# Nanobody swaps against UPF0250 protein GNH96_02860

The target is UPF0250 protein GNH96_02860 from Methylococcus.

Target sequence: MSLDELLDFPCEFPIKVFGSAEGGFAASVEAAVRLAAPELEEVSVTVRASGGGRFVAVTVTITASSQAQIEAIYGRIGTLPGVLMVL

Starting nanobody, numbered sequentially along the chain: QVQLVESGGGLVQAGGSLRLSCTASGRTSSIAIMAWFRQAPGKERDRVSAIFWSIGSTWYHDSVKGRFTISRDNAKNTVYLQMNSLKPEDTAVYYCAALAITNGGFDFLRIYWGQGTQVTVSS

This is the structural model for those sequences.
């Protein structure tokens, strides 16, 4: 069963990244998304503090075009320093 | 590993309601999407509804919009499908599915399925 059977592309796809509250983390996440999927035009980014301020939850919402695009994005985010979890 | 167990199916008269539940266990922190599918006899499996676990965004097939509602209880790792105004054509086995994000492997996405629960709507 492939993701194409679960989702109708193109579709809005939110990616949540939990990680370090150090400066620049959200920018690094957005940069990773754009590097993995350079065809993206709009990328929505929101940030919320977590863990008493030691961590942040970064939500990057894209218009996803394929399973391969999503996998490339998750793959690149997973290599970033400071990432605790990606959803 | 994620395991999914559905419940709440049964026999109901047309116009009635049922609430299905799907409880996830195992590595539930990796779940990104929970969804309901259904398969009627002699037909292919169809998507019914889905919910993005982290933000609560929902999707519905046109045939169930306004009648079915998907919702979640994060504390119980449970997704619900409230089915109202049921019709005989809603008769099917309903399956819960979960899309999980796996870190560090060749496949970053994995889909898990429940065993299914029968819903029968009599006229």
């Amino acid at each position: 069963m492939s993701l194409d059977e679960l989702l109708d592309f193109p579709c809005e796809f939110p990616i949540k990244v939990f990680g370090s509250a150090e400066g620049g983390f959200a920018a690094s996440v957005e940069a990773a998304v754009r590097l993995a999927a350079p065809e993206l035009e709009e990328v929505s980014v929101t940030v919320r503090a977590s863990g008493g301020g030691r961590f942040v939850a970064v939500t990057v919402t894209i218009t996803a075009s394929s399973q391969a695009q999503i996998e490339a994005i998750y793959g690149r985010i997973g290599t970033l320093p400071g990432v605790l979890m990606v959803l | 590993q994620v395991q999914l167990v559905e419940s709440g199916g049964g026999l109901v008269q047309a116009g009635g309601s049922l609430r299905l539940s799907c409880t996830a266990s195992g590595r539930t922190s990796s779940i990104a999407i929970m969804a309901w599918f259904r398969q009627a006899p002699g037909k292919e499996r169809d998507r019914v509804s889905a919910i993005f676990w982290s933000i609560g965004s929902t999707w519905y097939h046109d045939s169930v919009k306004g009648r079915f509602t998907i919702s979640r209880d994060n504390a119980k790792n449970t997704v619900y499908l409230q089915m109202n105004s049921l019709k005989p054509e809603d008769t099917a086995v309903y399956y819960c599915a979960a899309l999980a994000i796996t870190n560090g492997g060749f496949d970053f996405l994995r889909i898990y399925w429940g065993q299914g629960t029968q819903v029968t709507v009599s006229s």

Every structure and outcome here is a computed prediction, and none rests on a binding measurement.

## I55S/I111A

What happens when the binder trades isoleucines in CDR2 and CDR3 for smaller residues?

The mutant comes out behind in the prediction, so the starting design remains the running best. Neither can be placed reliably on the target, leaving no contacts to explain the difference.

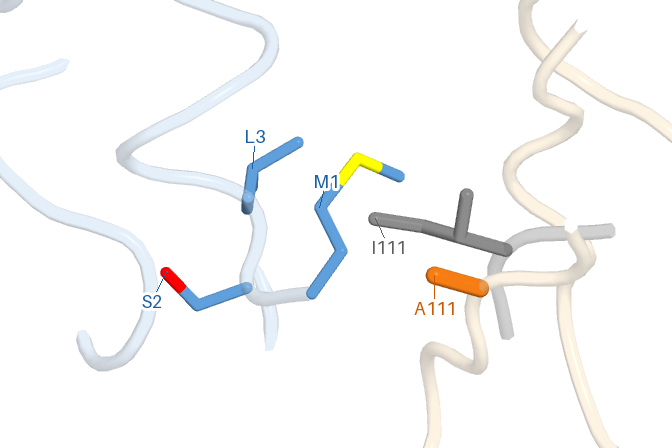
I111A near target M1, S2 and L3, with the old side chain gray, the new one orange and target residues blue. Throughout, dashed lines are the polar contacts of just the one model drawn; only those that persist from model to model count as bonds in the text.

## F108Y/L109H

How do two more polar side chains fare in CDR3?

This pair comes out behind in the prediction and is dropped. The binder's placement is still uncertain, so contacts offer no explanation.

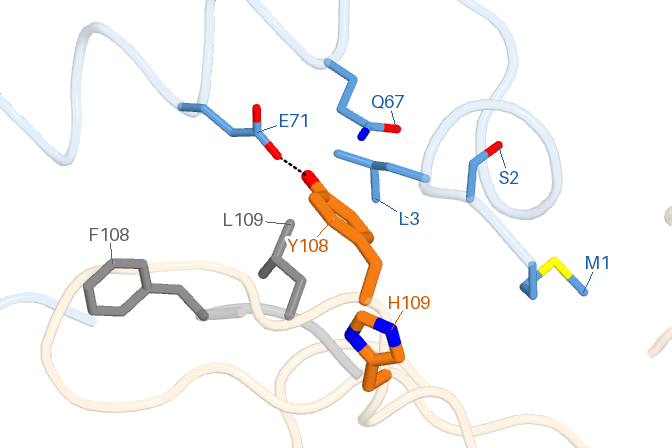
F108Y/L109H near target M1, S2, L3, Q67 and E71, with the old binder superimposed on the new pose.

## I101V/I111L

What follows from two conservative swaps in CDR3?

The prediction puts this mutant ahead, making it the running best. A credible pose appears, with binder V101 against target Y74, V86 and L87, and binder L111 against target M1. These greasy side chains may fit better than the isoleucines, though neither swap can be credited alone.

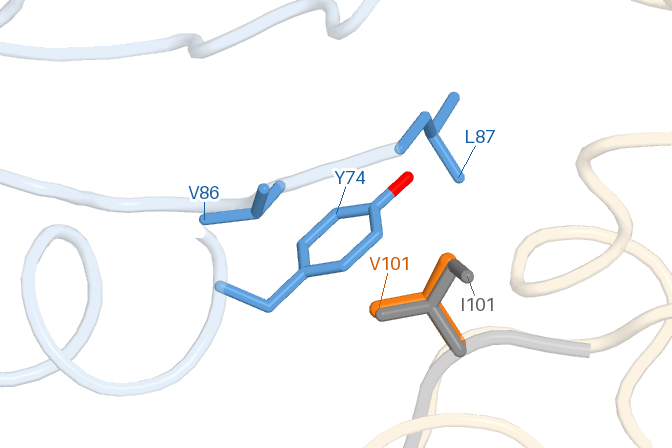
I101V beside target Y74, V86 and L87.

## V101S

Can serine stand in for this CDR3 valine?

Serine comes out behind in the prediction, and valine stays. Binder V101 rested on target Y74, V86 and L87, whereas the mutant has no dependable pose. A small hydroxyl side chain probably covers that nonpolar patch poorly.

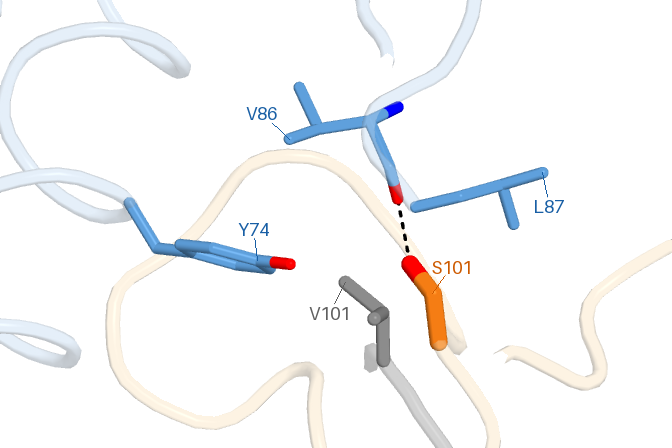
V101S beside target Y74, V86 and L87.

## S54Q

What does a longer polar residue do in CDR2?

The prediction comes out about level, and the running best is unchanged. Binder S54 only grazes target K16, while Q54 reaches target L87. Binder D107 also no longer sits near the similarly charged target E71, yet these changes bring no clear gain.

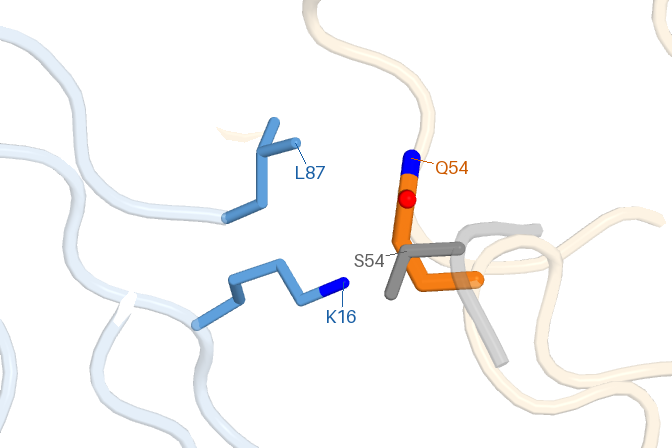
S54Q beside target K16 and L87.

## F52I/V101D

How does the binder respond to isoleucine in CDR2 and aspartate in CDR3?

It comes out far behind in the prediction, and both swaps are discarded. Binder F52 lay against target F13 and P14, and binder V101 against target Y74, V86 and L87; now the pose is uncertain. Removing the ring, putting a charge on a nonpolar patch, or both could be responsible.

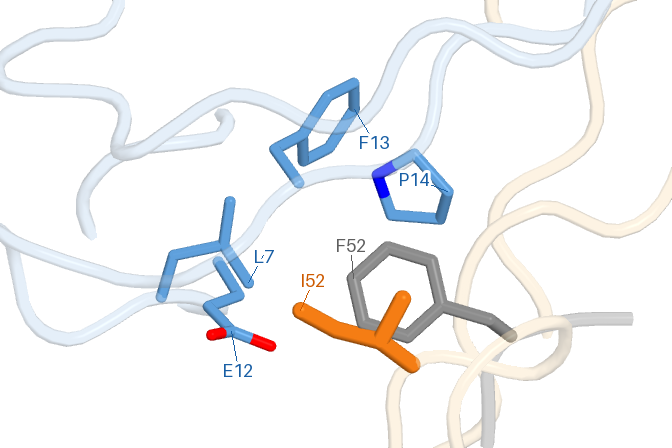
F52I near target L7, E12, F13 and P14.

## N103L/F108L

What do two new leucines do in CDR3?

Together they come out far ahead in the prediction and join the running best. Binder N103 had no consistent partner, but L103 settles against target G78 and V86. At binder position 108, contact shifts from target Y74 and G75 to E71 and Y74.

Binder A32 also gains target L87 as binder V101 loses it, binder R47 gains a backbone hydrogen bond to the target, and binder D107 no longer sits near target E71. Added nonpolar burial plausibly helps, but neither swap is tested alone.

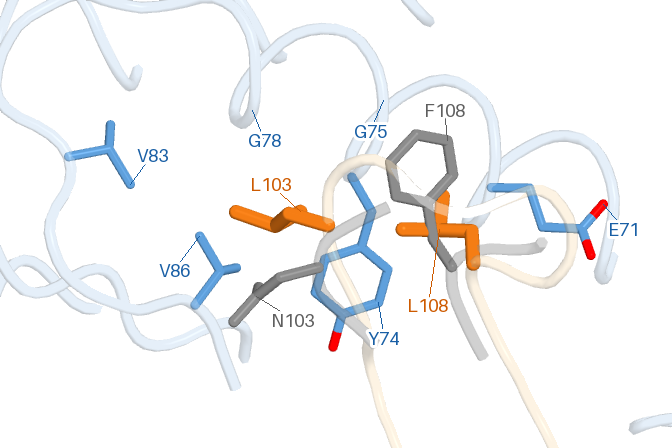
N103L/F108L among target E71, Y74, G75, G78, V83 and V86.

## S30K/L108R

How do positive charges in CDR1 and CDR3 fare?

The mutant comes out far behind in the prediction and is set aside. Binder K30 skims target M85, V86 and L87, where serine skimmed only L87. Binder R108 keeps leucine's contacts with target E71 and Y74 and adds G75, but shows no salt bridge to E71. Binder L103 loses target G78. The charges may be poorly accommodated on this largely nonpolar surface.

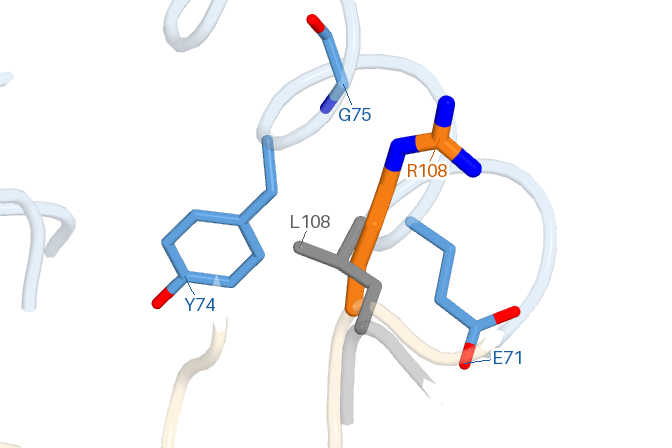
L108R beside target E71, Y74 and G75.

## A32V/F52L

What if a CDR1 alanine grows while the CDR2 phenylalanine becomes leucine?

Both swaps are dropped, as the pair comes out far behind in the prediction. Binder V32 touches target L87 as alanine did. Binder L52 keeps target P14 but loses F13, and binder R47's hydrogen bond and L103's contact with target G78 disappear. Lost aromatic packing or crowding at binder position 32 could be the cause.

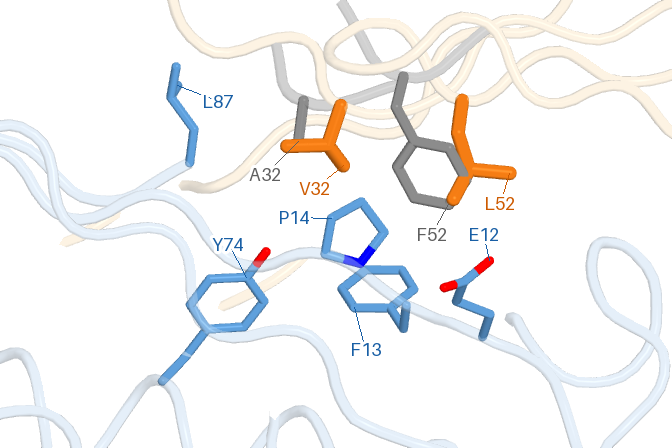
A32V/F52L near target E12, F13, P14, Y74 and L87.

## L108F/L109I

What comes of restoring phenylalanine in CDR3 and giving it an isoleucine neighbor?

In the prediction this comes out behind, so both leucines stay. Binder F108 meets target Y74 and G75 instead of E71 and Y74, while binder I109 retains leucine's contacts with E71 and Y74. Both replacements are hydrophobic, which suggests that shape matters along this target helix.

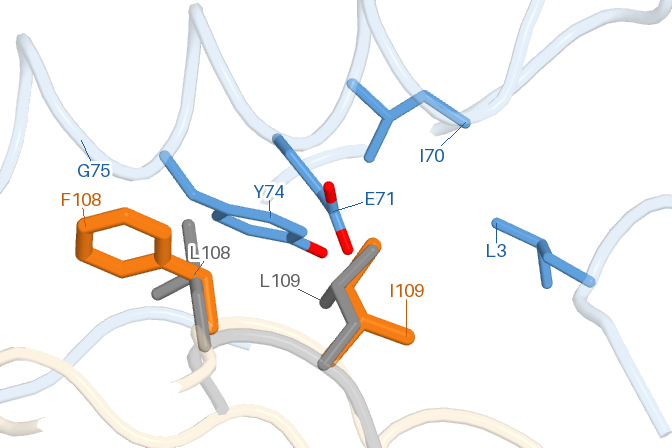
L108F/L109I near target L3, I70, E71, Y74 and G75.

## S29F

How does an aromatic ring fare in CDR1?

It comes out ahead in the prediction and enters the running best. Binder S29 brushed target M85 and L87, yet F29 has no lasting target contact. Binder S54 gains a backbone hydrogen bond to target K16, while binder A32 and R47 lose contacts. The contacts do not clearly explain the gain; a change in loop shape is one possibility.

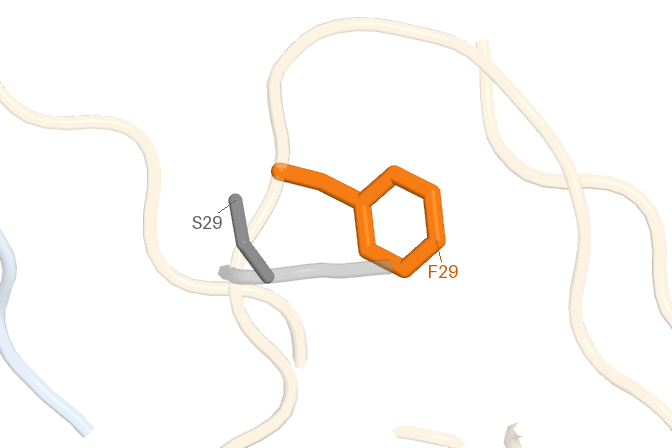
S29F with the old binder superimposed on the new pose and no target residue close enough to draw.

## A32L/L103S

What happens with a new leucine in CDR1 and serine replacing one in CDR3?

The prediction places this mutant far behind, and it is not kept. Binder L32 presses on target Y74 and L87, which alanine only grazed, while binder S103 gives up leucine's hold on target G78 and V86. Binder S54's hydrogen bond and L108's contact with target Y74 also go. Either crowding or lost nonpolar cover could account for this.

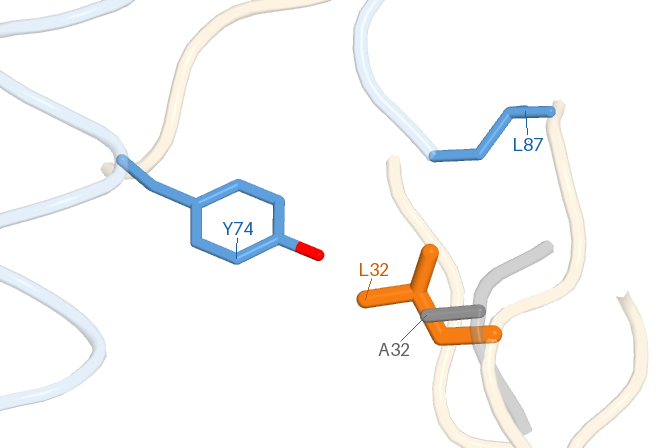
A32L beside target Y74 and L87.

## I55L/V101I

How do modest hydrophobic swaps in CDR2 and CDR3 play out?

They come out far behind in the prediction, leaving the running best intact. Binder L55 adds target T59 to its P14 contact, and binder I101 adds target L87 to Y74. However, binder S54 loses its hydrogen bond and binder L111 leaves target M1. The new shapes may shift the binder, although neither swap is isolated.

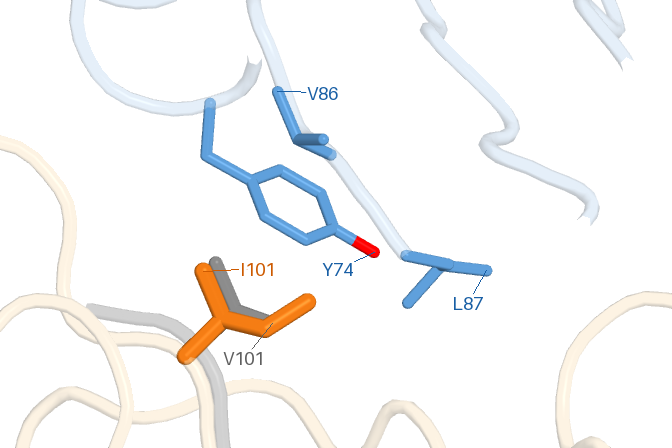
V101I beside target Y74, V86 and L87.

## A32I

What does isoleucine alone do at this CDR1 position?

The single swap comes out far behind in the prediction, so alanine stays. Binder I32 reaches target F13, Y74 and L87, where alanine lightly touched the last two. Meanwhile binder S54 loses its hydrogen bond, L103 loses target G78 and L108 loses target E71. Extra bulk probably displaces neighboring loops, which also fits the mutants carrying valine or leucine here.

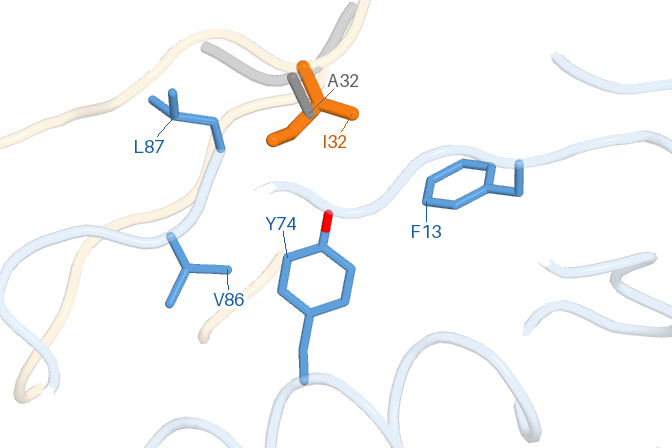
A32I among target F13, Y74, V86 and L87.

## A35M/F52L

How does methionine at the end of CDR1 combine with leucine in CDR2?

The combination comes out far behind in the prediction and is abandoned. Binder A35 just reached target L6, and binder F52 covered target F13 and P14, but the mutant has no trustworthy pose. Methionine may be too bulky, or the missing ring may matter.

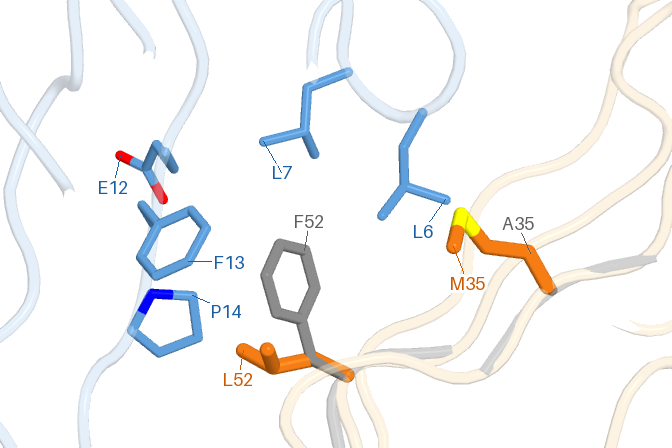
A35M/F52L near target L6, L7, E12, F13 and P14, with the mutant superimposed on the earlier pose.

## I31V/L108A

What follows from trimming one side chain each in CDR1 and CDR3?

The mutant comes out roughly even in the prediction, and the running best stands. Binder V31 grazes target L87 as isoleucine did. Binder A108 only skims target Y74 and G75, where leucine rested on E71 and Y74. Binder I33 gains target F13, while binder L103 loses target G78. Bulk at binder position 108 therefore seems dispensable in this pairing.

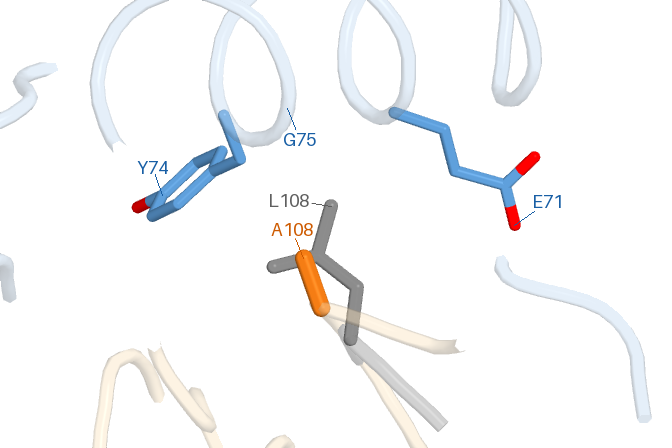
L108A beside target E71, Y74 and G75.

## The overall best

The best design carries S29F/I101V/N103L/F108L/I111L. It comes out far ahead of the start in the prediction, with a confidently modelled interface.

Final sequence: QVQLVESGGGLVQAGGSLRLSCTASGRTFSIAIMAWFRQAPGKERDRVSAIFWSIGSTWYHDSVKGRFTISRDNAKNTVYLQMNSLKPEDTAVYYCAALAVTLGGFDLLRLYWGQGTQVTVSS

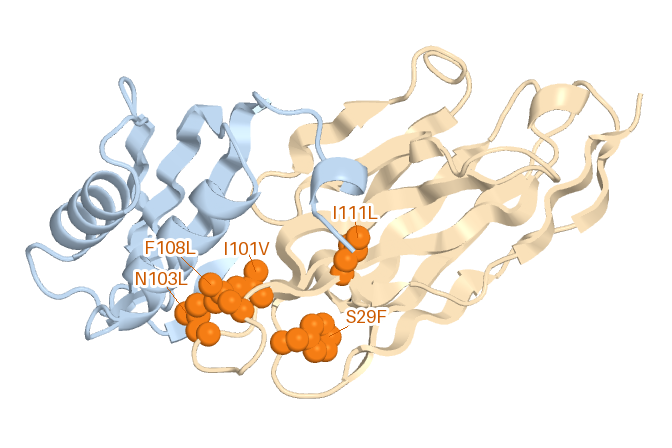
The whole final complex, with the target pale blue, the binder pale orange and side chains that differ from the start as orange spheres.

## What this target wants

The predictions favor nonpolar CDR3 side chains along the target's helix and nearby strand: binder V101 on target Y74, L103 on G78 and V86, and L108 and L109 on E71 and Y74. In CDR2 they favor the ring of F52 on target F13 and P14, with I55 on P14 and S54 making a backbone hydrogen bond to K16.

The target's N-terminal stretch is also covered, with binder L111 and W113 on M1, L99 on L3 and L6, and I33 and F37 on L6. Binder R45 and R47 form salt bridges with target E5 and D8, respectively. Most of these binder positions were never varied.

The predictions also favor F29 in the binder, despite its lack of steady contact, and a small alanine at position 32. They disfavor serine at binder position 101 and, on evidence from paired swaps only, losing F52 or L103, enlarging V101 or A35, or adding charge against the nonpolar surface. A side chain that touches more of the target can still lower predicted binding, apparently by unsettling its neighbors.